The target, a phage head-tail adaptor from Neisseriales, poses a problem of mixed chemistry. Its binding site, built largely from strands and loops, sets arginines and glutamates among nonpolar side chains and exposed backbone. A binder has to cover the greasy parts while replacing the water it strips from the polar ones. Here that binder is a helical miniprotein of 74 residues. All structures and outcomes below come from computation, with no affinities measured.

Target sequence: MIRITSGQLRHPVRLCLNRQLPGIDMATMPELVTEIPTRARIDAVGGSVYLGSVQVGEAVTHYLYIRTRKNITAEWEVVHGAVVYRVRRVAPLNDQPEFMRLDCEELRNG

Starting binder, the first lead: MSRREEMEEYLKEVEKIAKKMKKGEEEVRKIKVESVVDFIDDEKFEEDMEILRELLPEEIYEEVLKLYKERLSQ

The two are predicted to dock like this:
């Protein structure tokens, strides 16, 4: 059982929701609907977690921990500098409801 | 970087993002307050609140404090 402290949330990140919209140039492109600044702890998952996640079709490369917020769901993205993490699953922390874990897939170059 | 400098940098980013939001004033304000609360370190609460009192308008400071306390009671 991992224990999270607020001091461990050291990485400034942006919680982002995008929606596909027709672009001005007639191509579809994502449009940023919501962007929320927050702080996160970012952990790479172990190999067994990664392999298990691929087997169920939702690859997970990282666990991100944030303070609990409503309305964060799968397909949100978390941006840390140039790195983008796609949220695949939102997991509560049973012993610490003030924090939540986001099971994420790192996307290359944004 | 000092705690104050770290907080100042974060608050600037919060404000930068808030200015580009396409949402009503009250929703933007709520997001900003929630984002500030997310920065507070429970183990450094007194230091963080002292800094925030200096950096935030009084009404925003009071909203941050209120929300932080509400989260503690959950």
């Amino acid at each position: 059982m991992i224990r999270i402290t607020s001091g461990q949330l050291r990485h400034p990140v942006r919680l982002c929701l995008n929606r596909q919209l027709p672009g001005i140039d007639m191509a579809t492109m994502p449009e940023l609907v919501t962007e929320i600044p927050t702080r996160a702890r970012i952990d790479a998952v172990g190999g067994s977690v990664y392999l298990g996640s691929v087997q169920v079709g939702e690859a997970v490369t990282h666990y991100l921990y944030i303070r609990t917020r409503k309305n964060i769901t799968a397909e949100w993205e978390v941006v840390h500098g140039a790195v983008v993490y796609r949220v695949r699953r939102v997991a509560p922390l049973n012993d610490q409801p003030e924090f939540m874990r986001l099971d994420c897939e790192e996307l290359r170059n944004g | 970087m000092s705690r104050r400098e770290e907080m100042e940098e974060y608050l600037k980013e919060v404000e930068k993002i808030a200015k580009k939001m396409k949402k009503g004033e009250e929703e933007v304000r709520k997001i900003k307050v929630e984002s500030v609360v997310d920065f507070i370190d429970d183990e450094k609460f007194e230091e963080d609140m002292e800094i925030l009192r200096e950096l935030l308008p009084e009404e925003i400071y009071e909203e941050v404090l209120k929300l932080y306390k509400e989260r503690l009671s959950q």

## Trial 1: Positions 17, 22, 31 and 38

Together, the binder mutations Ile17→Leu, Lys22→Asp, Ile31→Leu and Asp38→Gly are computed to be strongly unfavorable. No reliable complex emerges, so only the old contacts offer clues. Lys22 pairs with target Glu31, which aspartate would probably repel, and glycine cannot reproduce Asp38's bonds to target Thr38 and Arg69. Either leucine could also disturb packing.

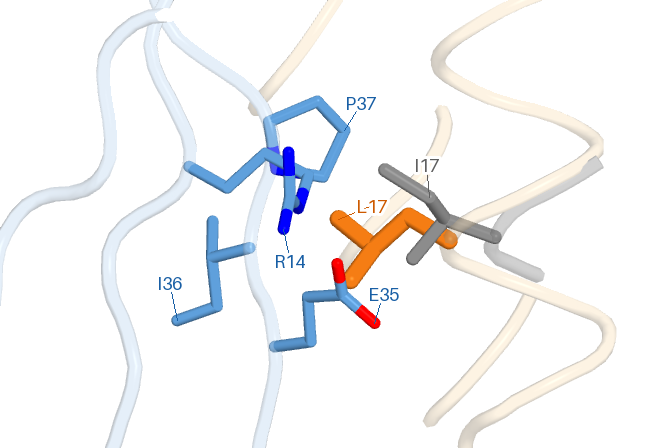
Ile17→Leu, laid onto the earlier pose near target Arg14, Glu35 and Pro37, with the old side chain gray, the new one orange and target residues blue. These views use one predicted model apiece and draw its polar contacts as dashes; a bond that most other predictions lack is treated as absent in the text.

## Trial 2: Positions 39 and 71

Phe39→Arg with Arg71→Lys is computed to be very unfavorable, leaving the binding mode uncertain. The binder's Phe39 lies against target Arg39, so arginine here plausibly replaces packing with repulsion. Lysine at 71 retains the positive charge that sits near target Arg67.

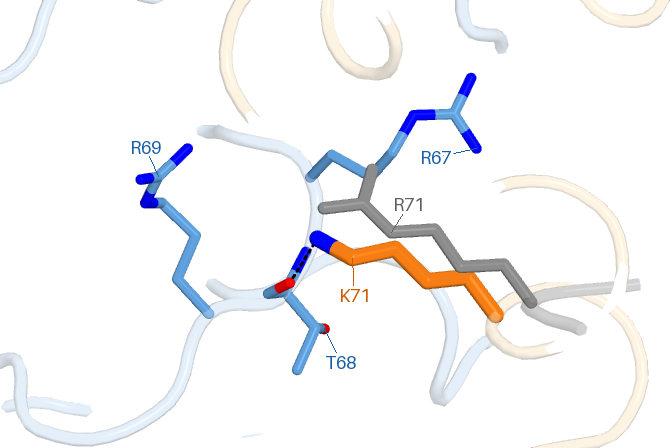
Arg71→Lys beside target Arg67, Thr68 and Arg69.

## Trial 3: Positions 3, 6, 20 and 22

The set Arg3→Ala, Glu6→Tyr, Lys20→Leu and Lys22→Arg is computed to be highly unfavorable, and no trustworthy pose results. Alanine removes a positive charge near target Arg10 and Arg39, but tyrosine gives up Glu6's salt bridges to them. Leucine likewise cannot pair with target Glu35. The individual effects remain unresolved.

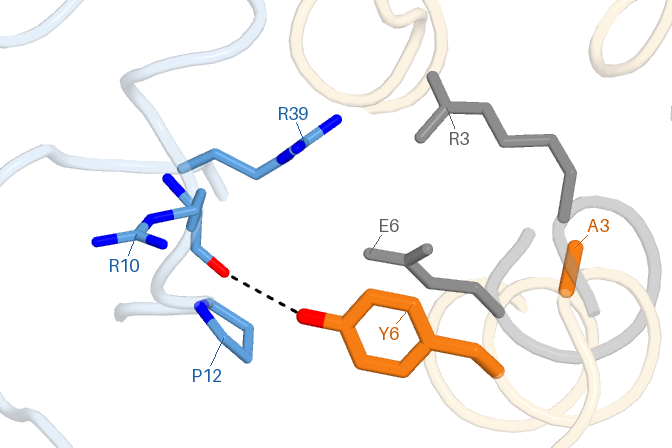
Glu6→Tyr and Arg3→Ala near target Arg10, Pro12 and Arg39.

## Trial 4: Positions 10 and 34

Combining Tyr10→Thr and Glu34→Asp is computed to be strongly unfavorable. With no dependable structure, we can only infer that shortening matters: threonine may not reach target Thr38 and Arg39 as the tyrosine ring does, and aspartate may strain Glu34's salt bridge to target Arg69.

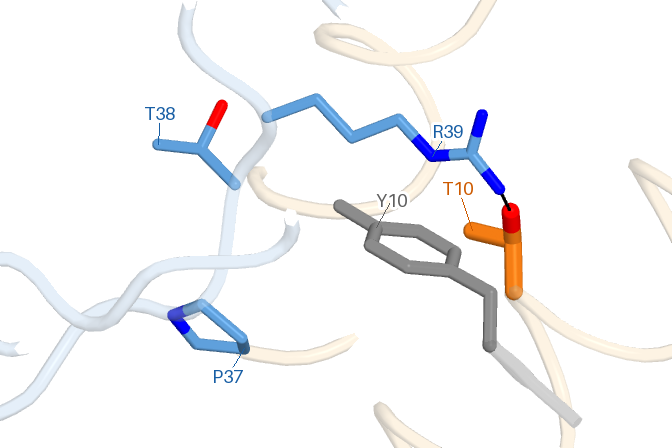
Tyr10→Thr beside target Pro37, Thr38 and Arg39.

## Trial 5: Position 10

Tyr10→Trp alone is computed to be favorable, and becomes the current lead. Tryptophan, on the binder's first helix, keeps tyrosine's contacts with target Thr38 and Arg39 and extends to Pro12 and Pro37. Proline rings stack well against aromatic faces, which likely explains the gain. Binder Arg3 also loses its close approach to target Arg39.

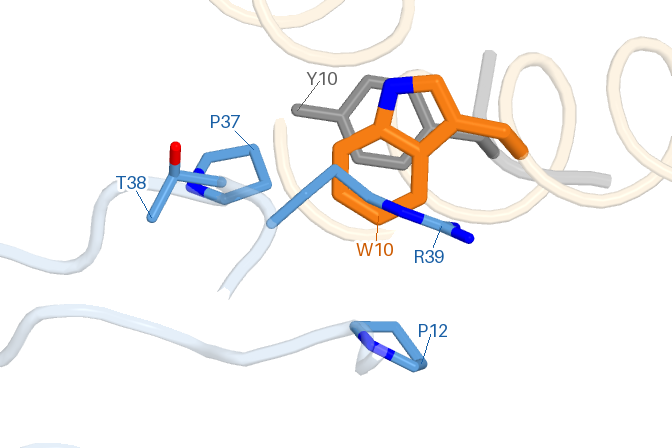
Tyr10→Trp among target Pro12, Pro37, Thr38 and Arg39.

## Trial 6: Positions 17 and 71

Ile17→Trp with Arg71→Met is computed to be neutral, so the lead stays. Tryptophan covers target Arg14, Glu35 and Pro37, as isoleucine does, and adds a hydrogen bond to Glu35's backbone. Methionine touches target Arg67 without repulsion. These apparent gains may be offset by binder Val14 losing contact with target Pro37.

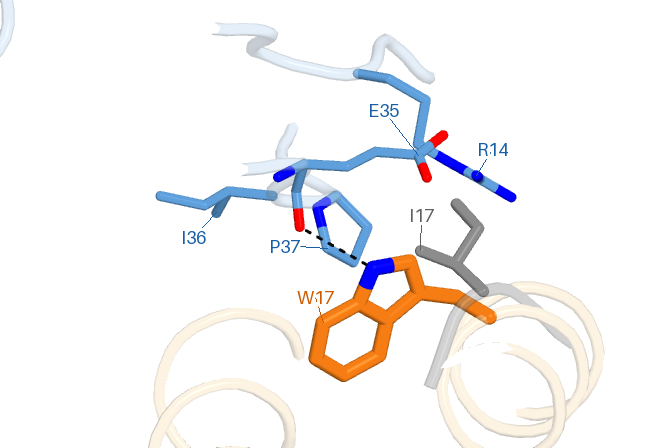
Ile17→Trp beside target Arg14, Glu35 and Pro37.

## Trial 7: Positions 20 and 21

Lys20→Arg and Met21→Gln are jointly computed to be favorable, and both carry forward. Arginine, like lysine, pairs with target Glu35 while sitting near Arg14. The visible difference is in the binder's loop, where methionine only grazes the target but glutamine rests on Glu35 and hydrogen-bonds to its backbone. An amide suits exposed backbone, though neither mutation is tested alone.

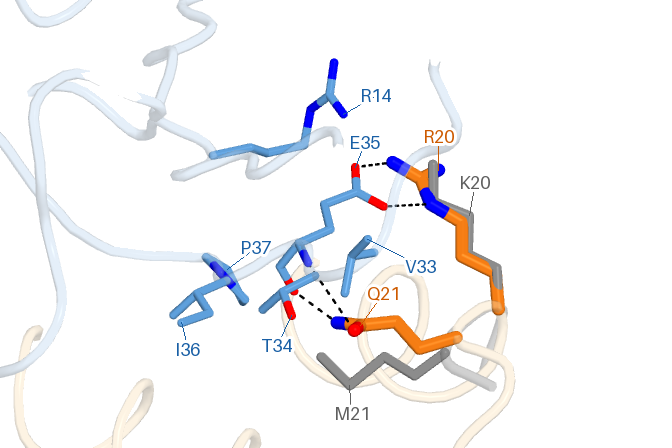
Met21→Gln and Lys20→Arg near target Arg14, Thr34 and Glu35.

## Trial 8: Positions 17 and 38

The pair Ile17→Tyr and Asp38→Trp is computed to be very unfavorable, with no convincing pose. Position 17 has already accommodated tryptophan, so bulk there is a weak explanation. Suspicion falls more on losing Asp38's hydrogen bond to target Thr38 and salt bridge to Arg69.

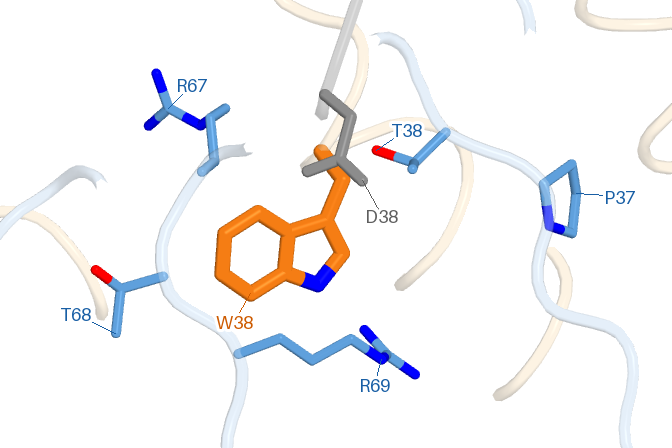
Asp38→Trp near target Thr38, Arg67 and Arg69.

## Trial 9: Position 38

On its own, Asp38→Trp is computed to be strongly unfavorable. Tryptophan, on the binder's second helix, leans against target Arg67 but loses the bonds to Thr38 and Arg69. This mutation is sufficient for a large loss, suggesting that a small carboxylate serves this polar spot better than extra packing.

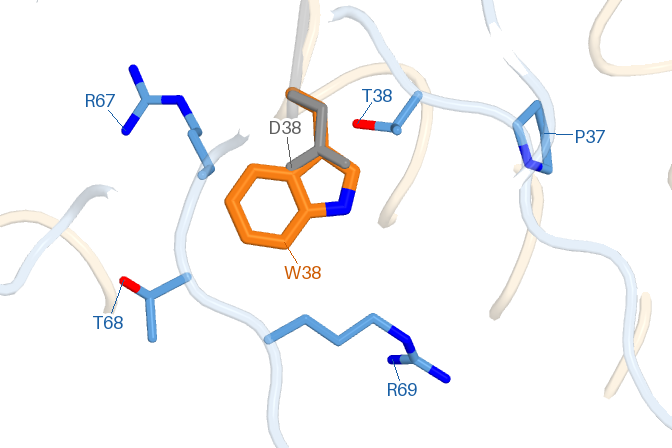
Asp38→Trp with target Pro37, Thr38, Arg67 and Arg69.

## Trial 10: Positions 20 and 23

Arg20→Leu plus Lys23→Leu is computed to be neutral and is not kept. Position 20 loses both its salt bridge to target Glu35 and its repulsion from Arg14. Position 23 shifts from target Thr34 onto Glu31 and Val33, and binder Gln21 gains a bond to target Thr34's backbone. Gains and losses may cancel.

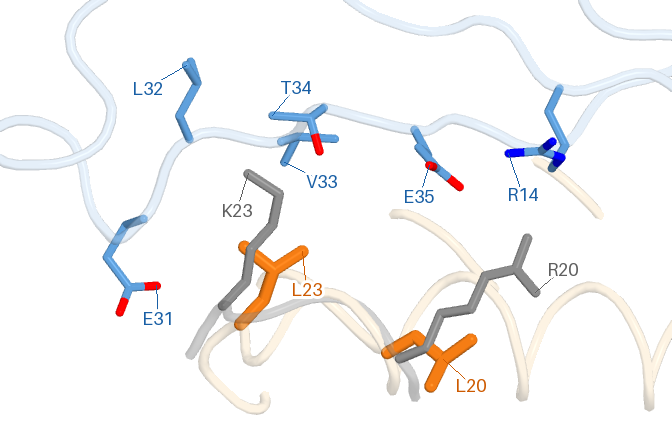
Lys23→Leu and Arg20→Leu near target Arg14, Glu31, Val33 and Glu35.

## Trial 11: Positions 18, 23, 50 and 71

Ala18→Leu, Lys23→Leu, Glu50→Ser and Arg71→Ile together are computed to be favorable, and all enter the current lead. Leu23 again settles on target Glu31 and Val33, now with Arg20 retained. Binder Glu27 and Ile31 also meet Val33, and Gln21 bonds to target Thr34's backbone. Ile71 removes a positive charge near target Arg67 and Arg69, Leu18 just brushes target Pro37, and position 50 remains off the interface. Burying Val33 and easing repulsion could both contribute.

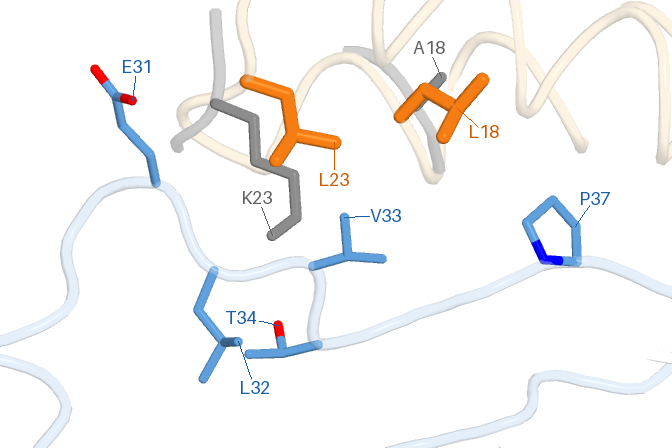
Lys23→Leu and Ala18→Leu near target Glu31, Val33 and Pro37.

## Trial 12: Positions 7, 10, 14 and 31

The combination Met7→Ala, Trp10→Met, Val14→Ala and Ile31→Leu is computed to be neutral, leaving the lead unchanged. Position 7 has no steady contact either way, while 14 and 31 still touch target Pro37 and Val33, respectively. Surprisingly, Met10 loses all of tryptophan's packing. Binder Leu18 now lies more firmly on Pro37 and may compensate, but the contacts do not fully explain this tolerance.

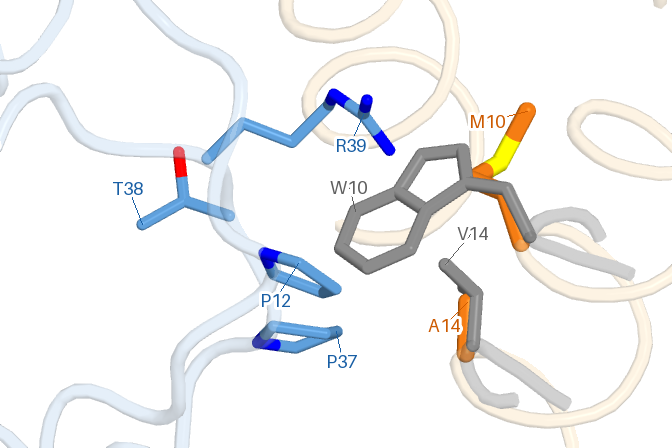
Trp10→Met and Val14→Ala beside target Pro12, Pro37 and Arg39.

## Trial 13: Positions 20 and 41

Arg20→Tyr with Asp41→Pro is computed to be highly unfavorable. Tyrosine loses the salt bridge to target Glu35, though that loss was tolerated in trial 10. Proline only skims target Ser6 and Gly7, whereas aspartate sits against Gly7. Its rigid ring may distort a binder loop whose neighboring backbone bonds to target Ser6 and Arg67.

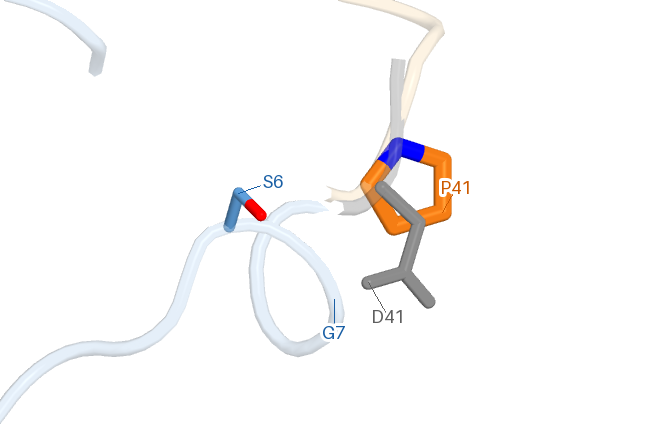
Asp41→Pro beside target Ser6 and Gly7.

## Trial 14: Positions 10 and 17

Together, Trp10→Phe and Ile17→Val are computed to be strongly unfavorable. Phenylalanine keeps target Thr38 and Arg39 but loses Pro12 and Pro37, while valine retains isoleucine's partners. Farther away, binder Leu23 and Glu27 leave target Val33, and Gln21 releases Thr34. Since Met10 was tolerated in another combination, this wider loosening may matter more than the smaller ring itself.

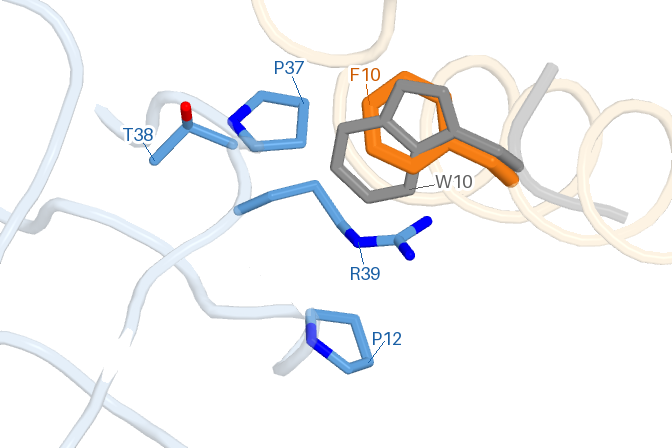
Trp10→Phe near target Pro12, Pro37, Thr38 and Arg39.

## Trial 15: Positions 17 and 38

Ile17→Arg and Asp38→Tyr are computed to be very unfavorable as a pair. Arg17 brings positive charge beside target Arg14 and loses isoleucine's contact with Glu35. Tyr38 lies against target Thr38, Arg67 and Arg69, but offers Arg69 a hydrogen bond in place of a salt bridge. Both changes plausibly worsen the charge match, and contacts with target Val33 and Thr34 again slip.

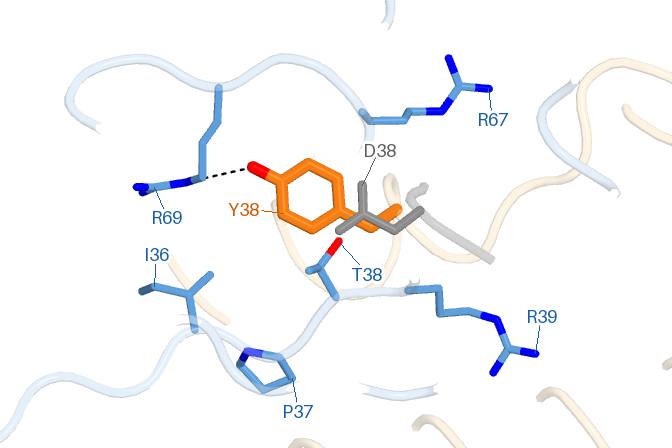
Asp38→Tyr among target Thr38, Arg67 and Arg69.

## Trial 16: Positions 20, 22, 37 and 40

The set Arg20→His, Lys22→Glu, Val37→Trp and Ile40→Ser is computed to be strongly unfavorable. His20 loses target Glu35, and Glu22 gives up lysine's slight contact with target Glu31. Trp37 packs more closely against target Arg67, while Ser40 keeps the backbone bond to Arg67 and adds one to Ser6. Making the binder more negative near those glutamates may hurt, but the contacts identify no single cause.

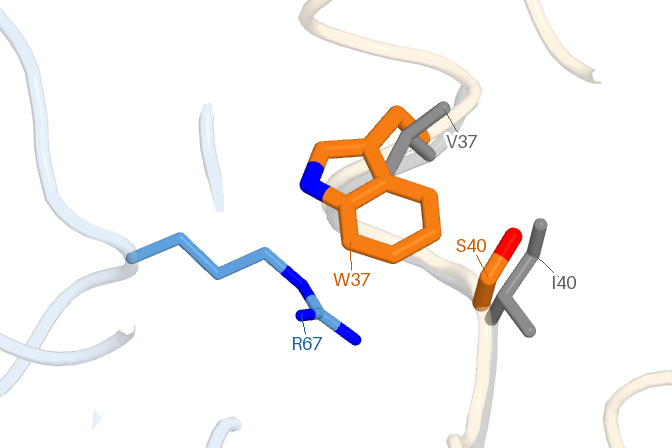
Ile40→Ser and Val37→Trp beside target Arg67.

## What the target asks of a binder

The best design overall comes from trial 11 and carries Tyr10→Trp, Ala18→Leu, Lys20→Arg, Met21→Gln, Lys23→Leu, Glu50→Ser and Arg71→Ile. It is computed to be far more favorable than the start, with a confidently predicted interface.

Final binder: MSRREEMEEWLKEVEKILKRQKLGEEEVRKIKVESVVDFIDDEKFEEDMSILRELLPEEIYEEVLKLYKEILSQ

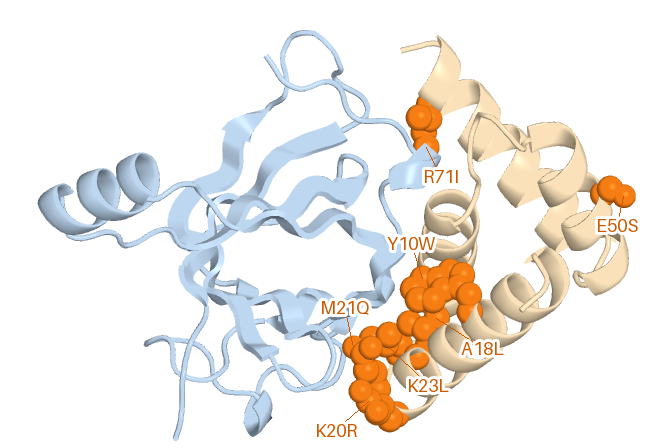
The final complex, with the target pale blue, the binder pale orange and side chains that differ from the start as orange spheres.

The predictions favor nonpolar cover over the target's prolines and Val33. Binder Trp10 spans Pro12 and Pro37, the only gain traced to a single mutation, although one combination manages without it. Val14 and Ile17 add to the cover on Pro37, Leu23 and Ile31 meet Val33, and Phe39 rests on target Arg39.

Among polar positions, the predictions most clearly favor binder Asp38, facing target Thr38 and Arg69. The best design also places acids at 34 and 42 against target Arg69 and Arg67, an amide at 21 against exposed backbone, and a base at 20 against Glu35, though that last pairing appears negotiable.

Above all, the predictions argue against a bulky aromatic at binder position 38. More tentatively, because these mutations come in groups, they discourage arginine at 17 or 39, an acid at 22, proline at 41, and shortening positions 10 and 17 together.